# Substitution by substitution: a nanobody against a bacterial oxidase family protein

The target is a bacterial pyridoxamine 5'-phosphate oxidase family protein.

Target sequence: MAEFFDKIEDKHQRFIEEQPMFFIATACADGRVNLSPKGMDTFKVLSPNRFVYLDLTGSGNETAAHIKKDGRVTVMFNSYTRNPLILRLYGQGHVIRPGHLEFDELSSNFIERSGTRQFISVDVESVQTSCGYAVPLMEISGERDTLEKWATTKGKDGLKEYKKIKNSQSIDGFDTGLNDE

Starting nanobody, numbered sequentially along the chain: DVQLVESGGGLVQAGGSLRVSCAASGRSLDNYAMGWFRQAPGKEREFVAAISSSSGSTYYADSVKGRFTISRDSAKNTVYLQMNSLKPEDTAVYYCAAGLTSRVWRLRQGSSYIYWGQGTQVTVSS

Predicted complex (target, then binder):
Amino acid sequence: MAEFFDKIEDKHQRFIEEQPMFFIATACADGRVNLSPKGMDTFKVLSPNRFVYLDLTGSGNETAAHIKKDGRVTVMFNSYTRNPLILRLYGQGHVIRPGHLEFDELSSNFIERSGTRQFISVDVESVQTSCGYAVPLMEISGERDTLEKWATTKGKDGLKEYKKIKNSQSIDGFDTGLNDE
Amino acid sequence: DVQLVESGGGLVQAGGSLRVSCAASGRSLDNYAMGWFRQAPGKEREFVAAISSSSGSTYYADSVKGRFTISRDSAKNTVYLQMNSLKPEDTAVYYCAAGLTSRVWRLRQGSSYIYWGQGTQVTVSS
């Protein structure tokens, strides 16, 4: 059973807020499909047709490369509780970095983190719900602080160097736009 | 920065009602999740109620569910806690808090809130 909506409705927003993590997928015509799990309270719905997530510095920057080259984004949330549901958000992505006019405004929606790299903003074109009857029940036991500690240890200069070395291209060699002026 | 000032506390008989308010200055509360916490003498501070910044959904501790109502007035930049059917065990200092979390489980955790008021005393006599 699949149902489609033109926008994020209140019931979808409530479901999103209940989930401890989400998955983001991107692709281009060439190269690999990207799929990433995300957590750490980084997702915010800005309007029924727009969401943003805080994209923290990590080992890869595939999402940015795919957005630059193609633009399609899918985000998935799924229930782990007795009320099954899979929620998918489809849209076009935009990368927002320090220096962009919106960056400071978007930053005000999130707790400041030393590992902040960029925001991924998505204009939502379609919302889908499906059953999720096969997803097992799970209970969150805690949140990791490993990424925040890593970013703190790296420091501002270390993170800048890390991003230049590791985050400038995708694993397929596509430009992420990280060093564009 | 956000400054939060609670008001409306006082003495009330068991079974009575009281509304406490949390007025904010400095910035609009519209982007913040808002919470009420309480602390009785000699006890740990505990969660009472929260209202989500995004959906406007409300959440309550089991001990107050059905008796207390949190609400937001964006025009007055104020959050309210309506407390009905008060019991002596509701006696505490009530604190208003503001945070940026959008996750339901984080709404119940004091560590998720950035700004705190100084508190208002609520005393329920038997």
């Amino acid at each position: 059973m699949a149902e489609f909506f033109d926008k994020i409705e209140d019931k979808h927003q409530r479901f999103i807020e209940e989930q401890p993590m989400f998955f983001i997928a991107t692709a281009c015509a060439d190269g690999r499909v990207n799929l990433s799990p995300k957590g750490m309270d980084t997702f915010k719905v800005l309007s029924p047709n727009r969401f943003v997530y805080l994209d923290l510095t990590g080992s890869g920057n595939e999402t940015a490369a795919h957005i630059k080259k193609d633009g399609r984004v899918t985000v998935m949330f799924n229930s782990y509780t007795r009320n099954p549901l899979i929620l998918r958000l489809y849209g076009q992505g935009h990368v927002i970095r320090p220096g962009h006019l919106e960056f400071d405004e978007l930053s005000s929606n999130f707790i400041e983190r030393s590992g902040t790299r960029q925001f991924i903003s998505v204009d939502v074109e379609s919302v889908q719900t499906s059953c999720g009857y096969a997803v097992p029940l799970m209970e969150i036991s805690g949140e990791r602080d490993t990424l925040e500690k890593w970013a703190t240890t790296k420091g501002k200069d270390g993170l800048k160097e890390y991003k230049k070395i590791k985050n400038s291209q995708s694993i397929d060699g596509f430009d992420t736009g990280l060093n564009d002026e | 920065d956000v400054q939060l000032v609670e008001s409306g506390g006082g003495l009330v008989q068991a079974g009575g009602s009281l509304r406490v308010s949390c007025a904010a200055s400095g910035r609009s509360l519209d982007n913040y999740a808002m919470g009420w916490f309480r602390q009785a003498p000699g006890k740990e501070r505990e969660f009472v109620a929260a209202i989500s910044s995004s959906s406007g959904s409300t959440y309550y501790a089991d001990s107050v569910k059905g008796r207390f109502t949190i609400s937001r007035d964006s025009a007055k930049n104020t959050v309210y806690l309506q407390m009905n059917s008060l019991k002596p065990e509701d006696t505490a200092v009530y604190y208003c808090a503001a945070g940026l979390t959008s996750r339901v489980w984080r709404l119940r955790q004091g560590s998720s809130y950035i700004y705190w008021g100084q508190g208002t005393q609520v005393t329920v006599s038997s």

Every structure and binding outcome here comes from computational prediction, not measurement.

## 1. S53→W and W105→R

In the binder, S53 of CDR2 hydrogen-bonds to target K44, while W105 of CDR3 lies against target P20 and E143 and hydrogen-bonds to the latter. Here is the call for S53→W with W105→R: predicted binding is sharply down.

The variant has no reliable placement on the target. Arginine seems a reasonable neighbor for a glutamate, so the bulky ring at 53 is the likelier culprit. The starting design remains the current lead.

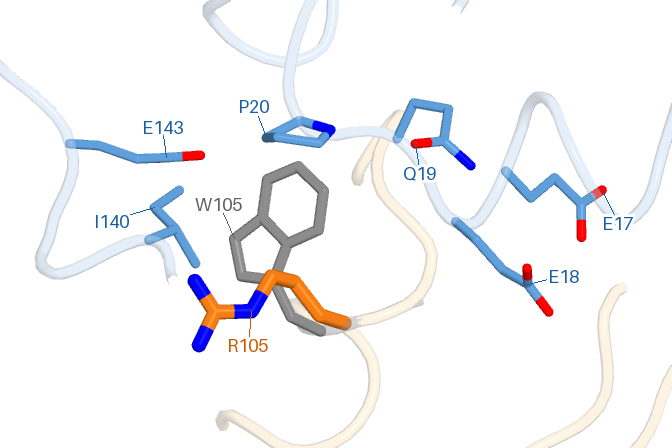
W105→R near target E17 to P20, I140 and E143, with the variant laid onto the earlier pose (old side chain gray, new orange, target residues blue). Only one of the repeated predictions is pictured each time, with dashes for its possible hydrogen bonds; the text follows the consensus of the predictions, so the two can differ.

## 2. L100→Y and T101→N

In CDR3, binder L100 rests on target N109, F110 and I111, and binder T101 hydrogen-bonds to target D41. Combining L100→Y with T101→N probably impairs binding severely, according to the prediction.

No dependable complex emerges. Both side chains grow, which may disturb a close fit, but their effects cannot be separated. Neither is kept.

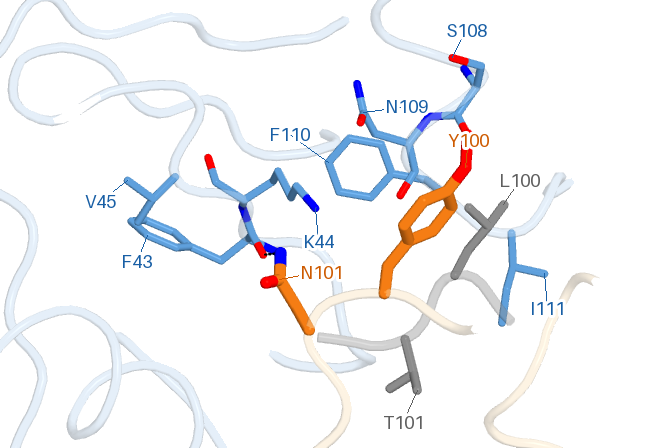
L100→Y and T101→N beside target F43 to V45 and S108 to I111.

## 3. N31→V and Y59→S

Binder N31, in CDR1, grazes target K44 and N109, and binder Y59, in CDR2, has no lasting contact. Were the binder to take on N31→V and Y59→S, the expected result would be little change in binding.

The valine brushes target N109, and the serine stays unengaged. Binder R27 gains hydrogen bonds to target S108 and N109 without evident benefit. Both substituted positions appear peripheral, and the current lead stands.

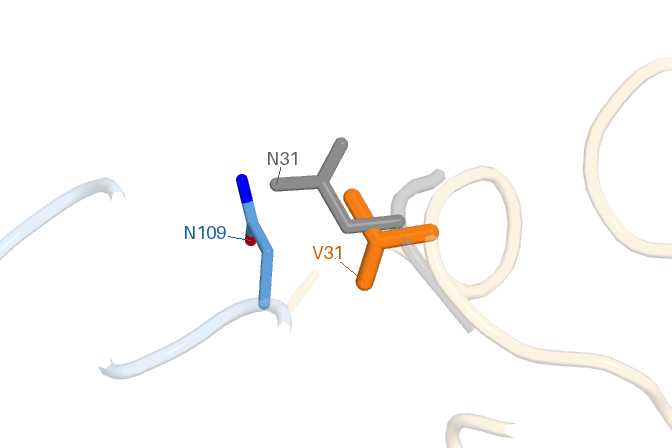
N31→V next to target N109.

## 4. R103→L and I114→Q

Binder R103 hydrogen-bonds to the target backbone at I16, Q19 and F43 and lies against target D41, forming a salt bridge. Binder I114, also in CDR3, skims target I111. In simulations of the complex, the variant with R103→L and I114→Q is predicted to bind more favorably than the current lead.

The leucine keeps only the packing on target D41, and the glutamine settles against target I111. Binder S102 loses its side-chain hydrogen bonds to target D41 and F43. The contacts do not readily explain the gain, though burying arginine may have cost more than its bonds repaid. Both substitutions are carried forward.

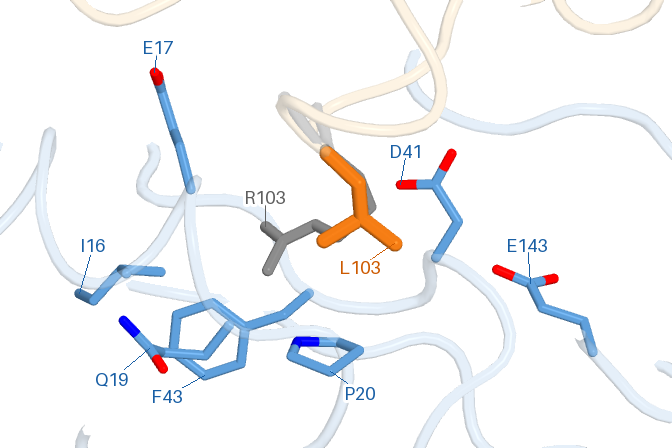
R103→L among target I16, Q19, D41 and F43.

## 5. S55→D and T101→A

Binder S55, in CDR2, holds target E17 through backbone and side-chain hydrogen bonds, and binder T101 bonds to target D41. For S55→D with T101→A, the call is that computed binding falls steeply.

The model cannot place this variant with confidence. Aspartate may repel target E17, and alanine lacks the hydroxyl that reached target D41, so either could be responsible. Both are dropped.

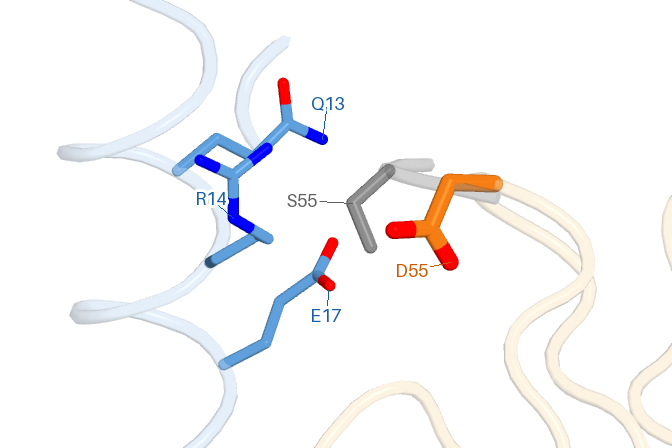
S55→D near target Q13, R14 and E17.

## 6. N31→T and V104→K

Binder N31 lightly touches target K44, S108 and N109. Binder V104, in CDR3, sits against target E17 and E18 and shares a backbone-to-backbone hydrogen bond with the former. N31→T with V104→K probably makes little difference to modelled binding.

The threonine keeps the same faint contacts. The lysine retains the backbone bond and forms a salt bridge with target E18, but gives up packing on target E17. The trade may simply balance, even with new hydrogen bonds from binder L100 and S102. The current lead is unchanged.

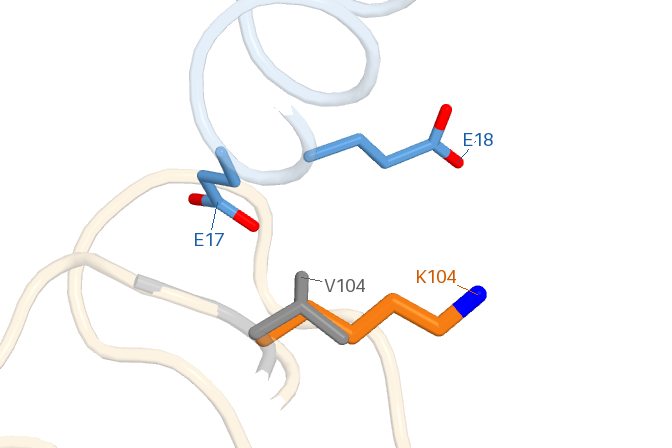
V104→K beside target E17 and E18.

## 7. S55→L, L100→F, L103→F and Q114→D

Binder S55 bonds to target E17, binder L100 covers target N109 to I111, and binder L103 and Q114 meet target D41 and I111, respectively. Were the binder to take on S55→L, L100→F, L103→F and Q114→D, the predicted result would be a loss of binding.

Binder L55 now rests on target D10, Q13 and R14, while binder F103 spreads over target E18 to P20 and I140, with a backbone bond to target D41. Positions 100 and 114 keep their partners. Binder positions 52 and 55 both stop hydrogen-bonding to target E17, which may outweigh the added packing. None of the four is kept.

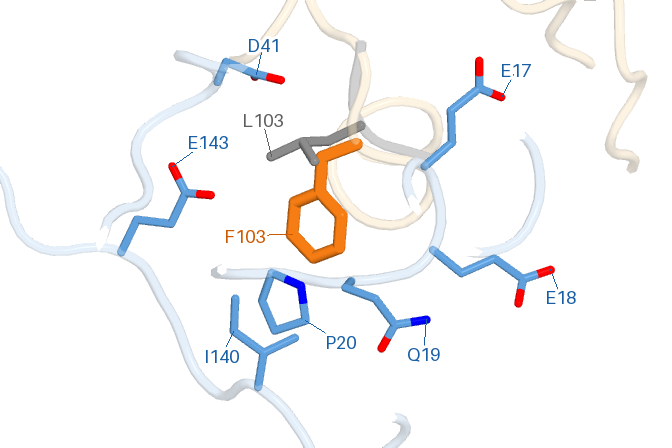
L103→F among target E18, Q19, P20, D41 and I140.

## 8. L103→T and V104→N

Binder L103 leans on target D41, and binder V104 on target E17 and E18. From simulations, the variant carrying L103→T and V104→N is expected to bind less favorably than the current lead.

The threonine only grazes its surroundings. The asparagine keeps the backbone bond to target E17 but packs against target E18 alone. These polar side chains seem to fill the space less well, and the current lead stays.

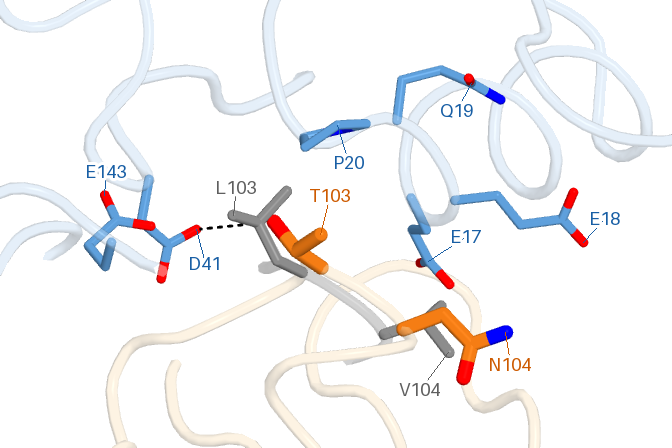
L103→T and V104→N near target E17 to P20 and D41.

## 9. S54→T and W105→R

Binder S54, in CDR2, touches target Q13. Binder W105 now lies on target I140 and E143, hydrogen-bonding to the glutamate. Here is the call for S54→T with W105→R: predicted binding is up.

The threonine still meets target Q13. The arginine preserves the packing and makes a salt bridge with target E143, and binder N31 gains a backbone bond to target K44. Charge pairing plausibly helps, though the threonine may contribute. This also points to S53→W as the trouble in step 1. Both substitutions join the current lead.

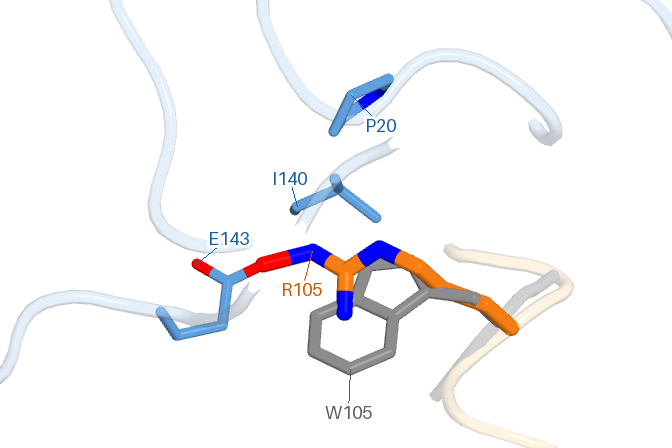
W105→R beside target P20, I140 and E143.

## 10. S52→N and R105→V

Binder S52, in CDR2, hydrogen-bonds to target E17, and binder R105 engages target I140 and E143. S52→N with R105→V probably impairs binding, as modelled.

The asparagine maintains the bond to target E17, but the valine makes no consistent contact, and binder N31 loses its bond to target K44. Lost reach and charge at 105 are the likeliest explanation. Neither substitution is adopted.

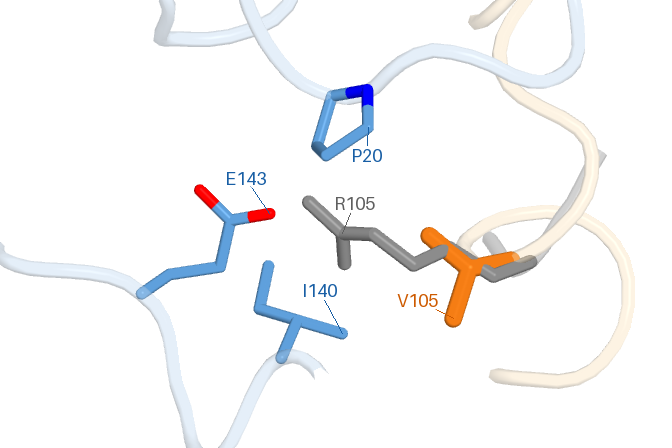
R105→V near target P20, I140 and E143.

## 11. S52→D and R106→Y

Binder S52 bonds to target E17. Binder R106, in CDR3, forms a salt bridge with target D41 while close to the similarly charged target R113. Were the binder to take on S52→D and R106→Y, the expected result would be a large loss of binding.

No trustworthy bound arrangement is found. Adding a negative charge and removing a positive one may both work against this acidic surface. The current lead is retained.

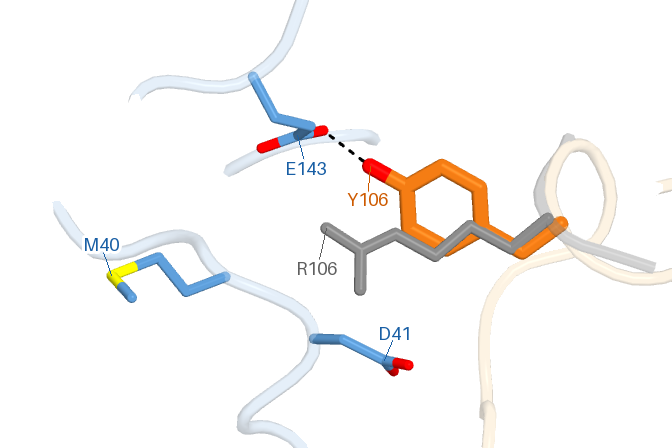
R106→Y beside target M40, D41 and E143.

## 12. L103→G and R105→W

Binder L103 packs against target D41, and binder R105 pairs with target E143. In the simulated complex, the variant with L103→G and R105→W is predicted to bind less favorably than the current lead.

The glycine scarcely reaches target E17 and D41. The tryptophan covers target I140, G142 and E143 without a salt bridge, and binder N31 and S53 lose their bonds to target K44. The result fits a preference for some bulk at 103 and positive charge at 105. Both substitutions are discarded.

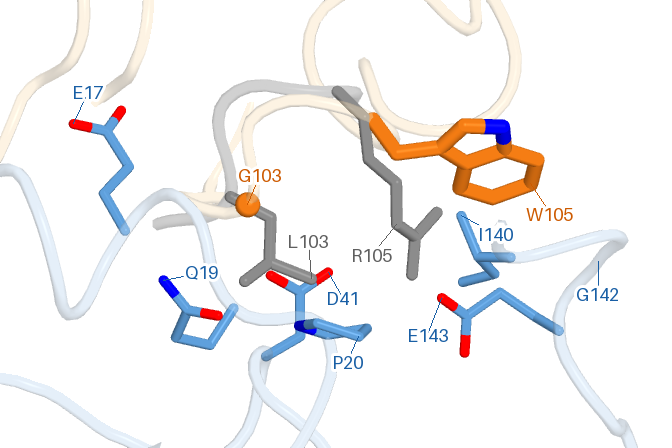
R105→W and L103→G among target E17, D41, I140, G142 and E143.

## 13. S52→F and R106→H

Binder S52 offers target E17 a hydrogen bond, and binder R106 offers target D41 a salt bridge. The call for S52→F with R106→H is that computed binding is about flat.

The phenylalanine lies against target E17, and the histidine touches and hydrogen-bonds to target D41. Elsewhere, binder R27, L100 and S102 gain hydrogen bonds as binder S53 and S55 lose them. Packing can apparently stand in for bonding at 52, and a hydrogen bond for the salt bridge at 106. The current lead holds.

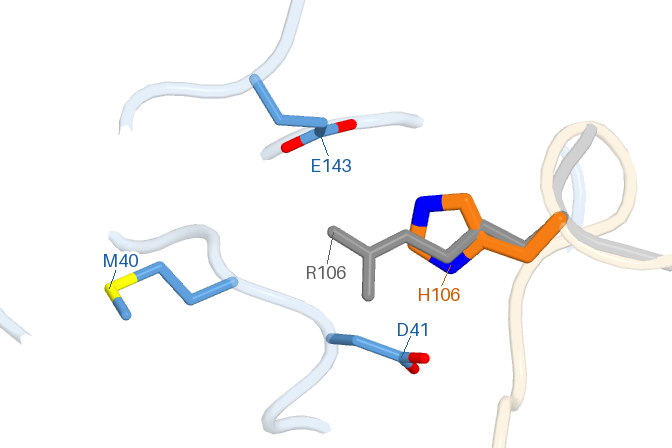
R106→H near target M40, D41 and E143.

## 14. L29→I, S52→I, S53→A and G110→A

Binder S52 and S53 hydrogen-bond to target E17 and K44, respectively. Binder L29 (CDR1) and G110 (CDR3) have no stable contacts. Together, L29→I, S52→I, S53→A and G110→A probably improve binding, by the model's estimate.

Of the new residues, only I52 engages the target, resting on its E17. Binder R27 gains hydrogen bonds to target S108 and N109, and target K44 now bonds to binder S102 instead of positions 31 and 53. Nonpolar packing or small loop adjustments may be responsible, but no single substitution can take the credit. All four are carried forward.

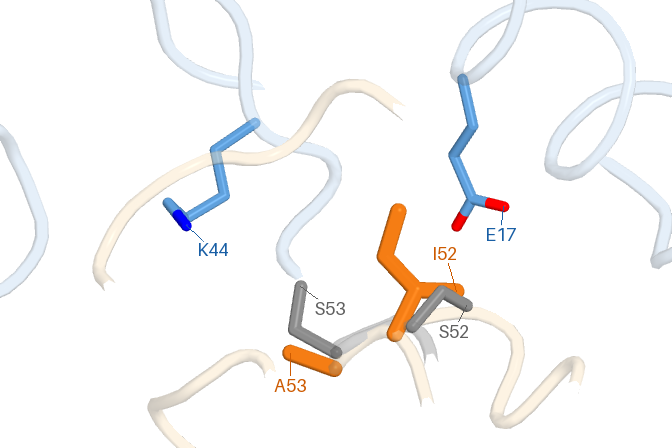
S52→I and S53→A beside target E17 and K44.

## 15. Y59→E and L103→P

Binder Y59 makes no regular contact, whereas binder L103 sits on target D41. Were the binder to take on Y59→E and L103→P, the predicted result would be a severe loss of binding.

The variant cannot be positioned reliably. Proline may distort CDR3 between binder S102 and V104, which both make backbone hydrogen bonds with the target, although the added negative charge could also matter. Neither is kept.

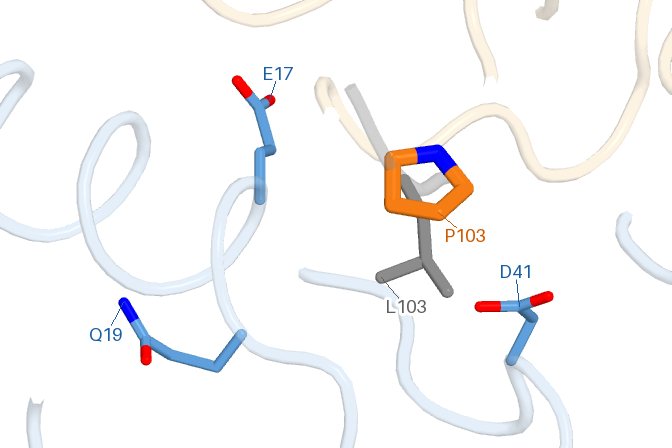
L103→P near target E17, Q19 and D41.

## 16. I29→L and T54→Y

Binder I29 has no persistent partner, and binder T54 touches target Q13. In simulations, the variant with I29→L and T54→Y is predicted to bind far less favorably than the current lead.

The leucine remains unengaged. The tyrosine stretches across target Q13, V45 and L46, bonding to the backbone of the last. Binder S102 gains a bond to target F43, while binder R27 loses its bond to target N109. These contacts do not explain so large a drop. The current lead is left as it is.

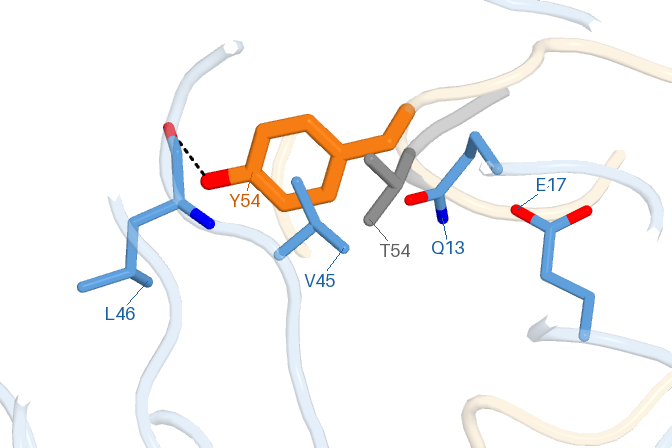
T54→Y among target Q13, E17, V45 and L46.

## 17. S55→N and L100→P

Binder S55 hydrogen-bonds to target E17, and binder L100 lies across target N109 to I111. S55→N with L100→P probably impairs predicted binding greatly.

No convincing complex forms in the model. Proline may reshape CDR3 and forfeit leucine's packing, while asparagine may fit target E17 less neatly than serine. Both are set aside.

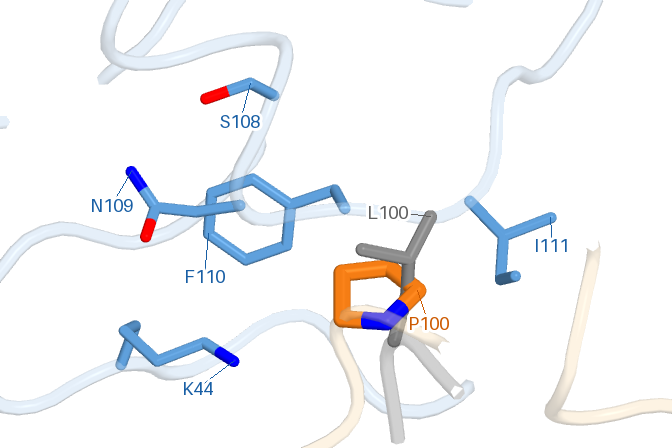
L100→P beside target K44 and S108 to I111.

## What this target wants from a binder

The best design is the one from step 14. It is predicted to bind far better than the start, with moderate confidence in its interface, and carries L29→I, S52→I, S53→A, S54→T, R103→L, W105→R, G110→A and I114→Q.

Final sequence: DVQLVESGGGLVQAGGSLRVSCAASGRSIDNYAMGWFRQAPGKEREFVAAIIATSGSTYYADSVKGRFTISRDSAKNTVYLQMNSLKPEDTAVYYCAAGLTSLVRRLRQASSYQYWGQGTQVTVSS

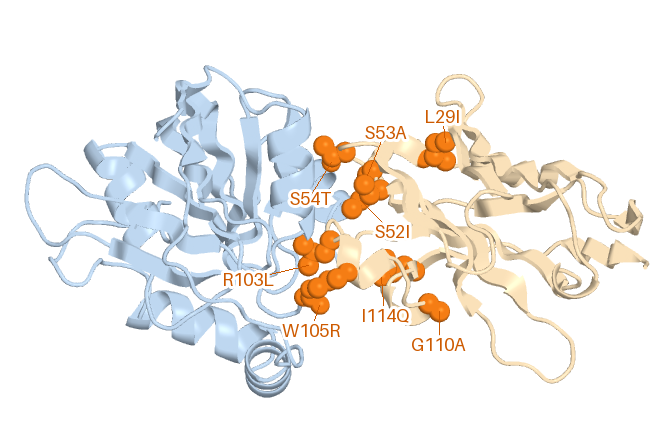
The final complex, with the target pale blue, the binder pale orange and side chains that differ from the start as orange spheres.

Because substitutions always come in groups, preferences at single positions are inferences. The predictions favor hydrogen-bond donors and well-placed positive charges facing the target's acidic residues: binder S55 at target E17, binder T101 and R106 at target D41, and binder R105 at target E143. Backbone bonds from binder S102 and V104 anchor CDR3, and binder R27 engages target E105, S108 and N109.

Around these, the predictions favor medium aliphatic side chains: binder L100 on target N109 to I111, binder I52 and V104 on target E17, and binder L103 on target D41. Positive charge is not favored everywhere, since designs with arginine at 103 or lysine at 104 show no predicted advantage.

In the binder, the predictions argue against large aromatics at 53, 54 and 100, aspartate at 52 or 55, proline at 100 or 103, and short side chains at 103 or 105. Extra contacts alone do not ensure better predicted binding.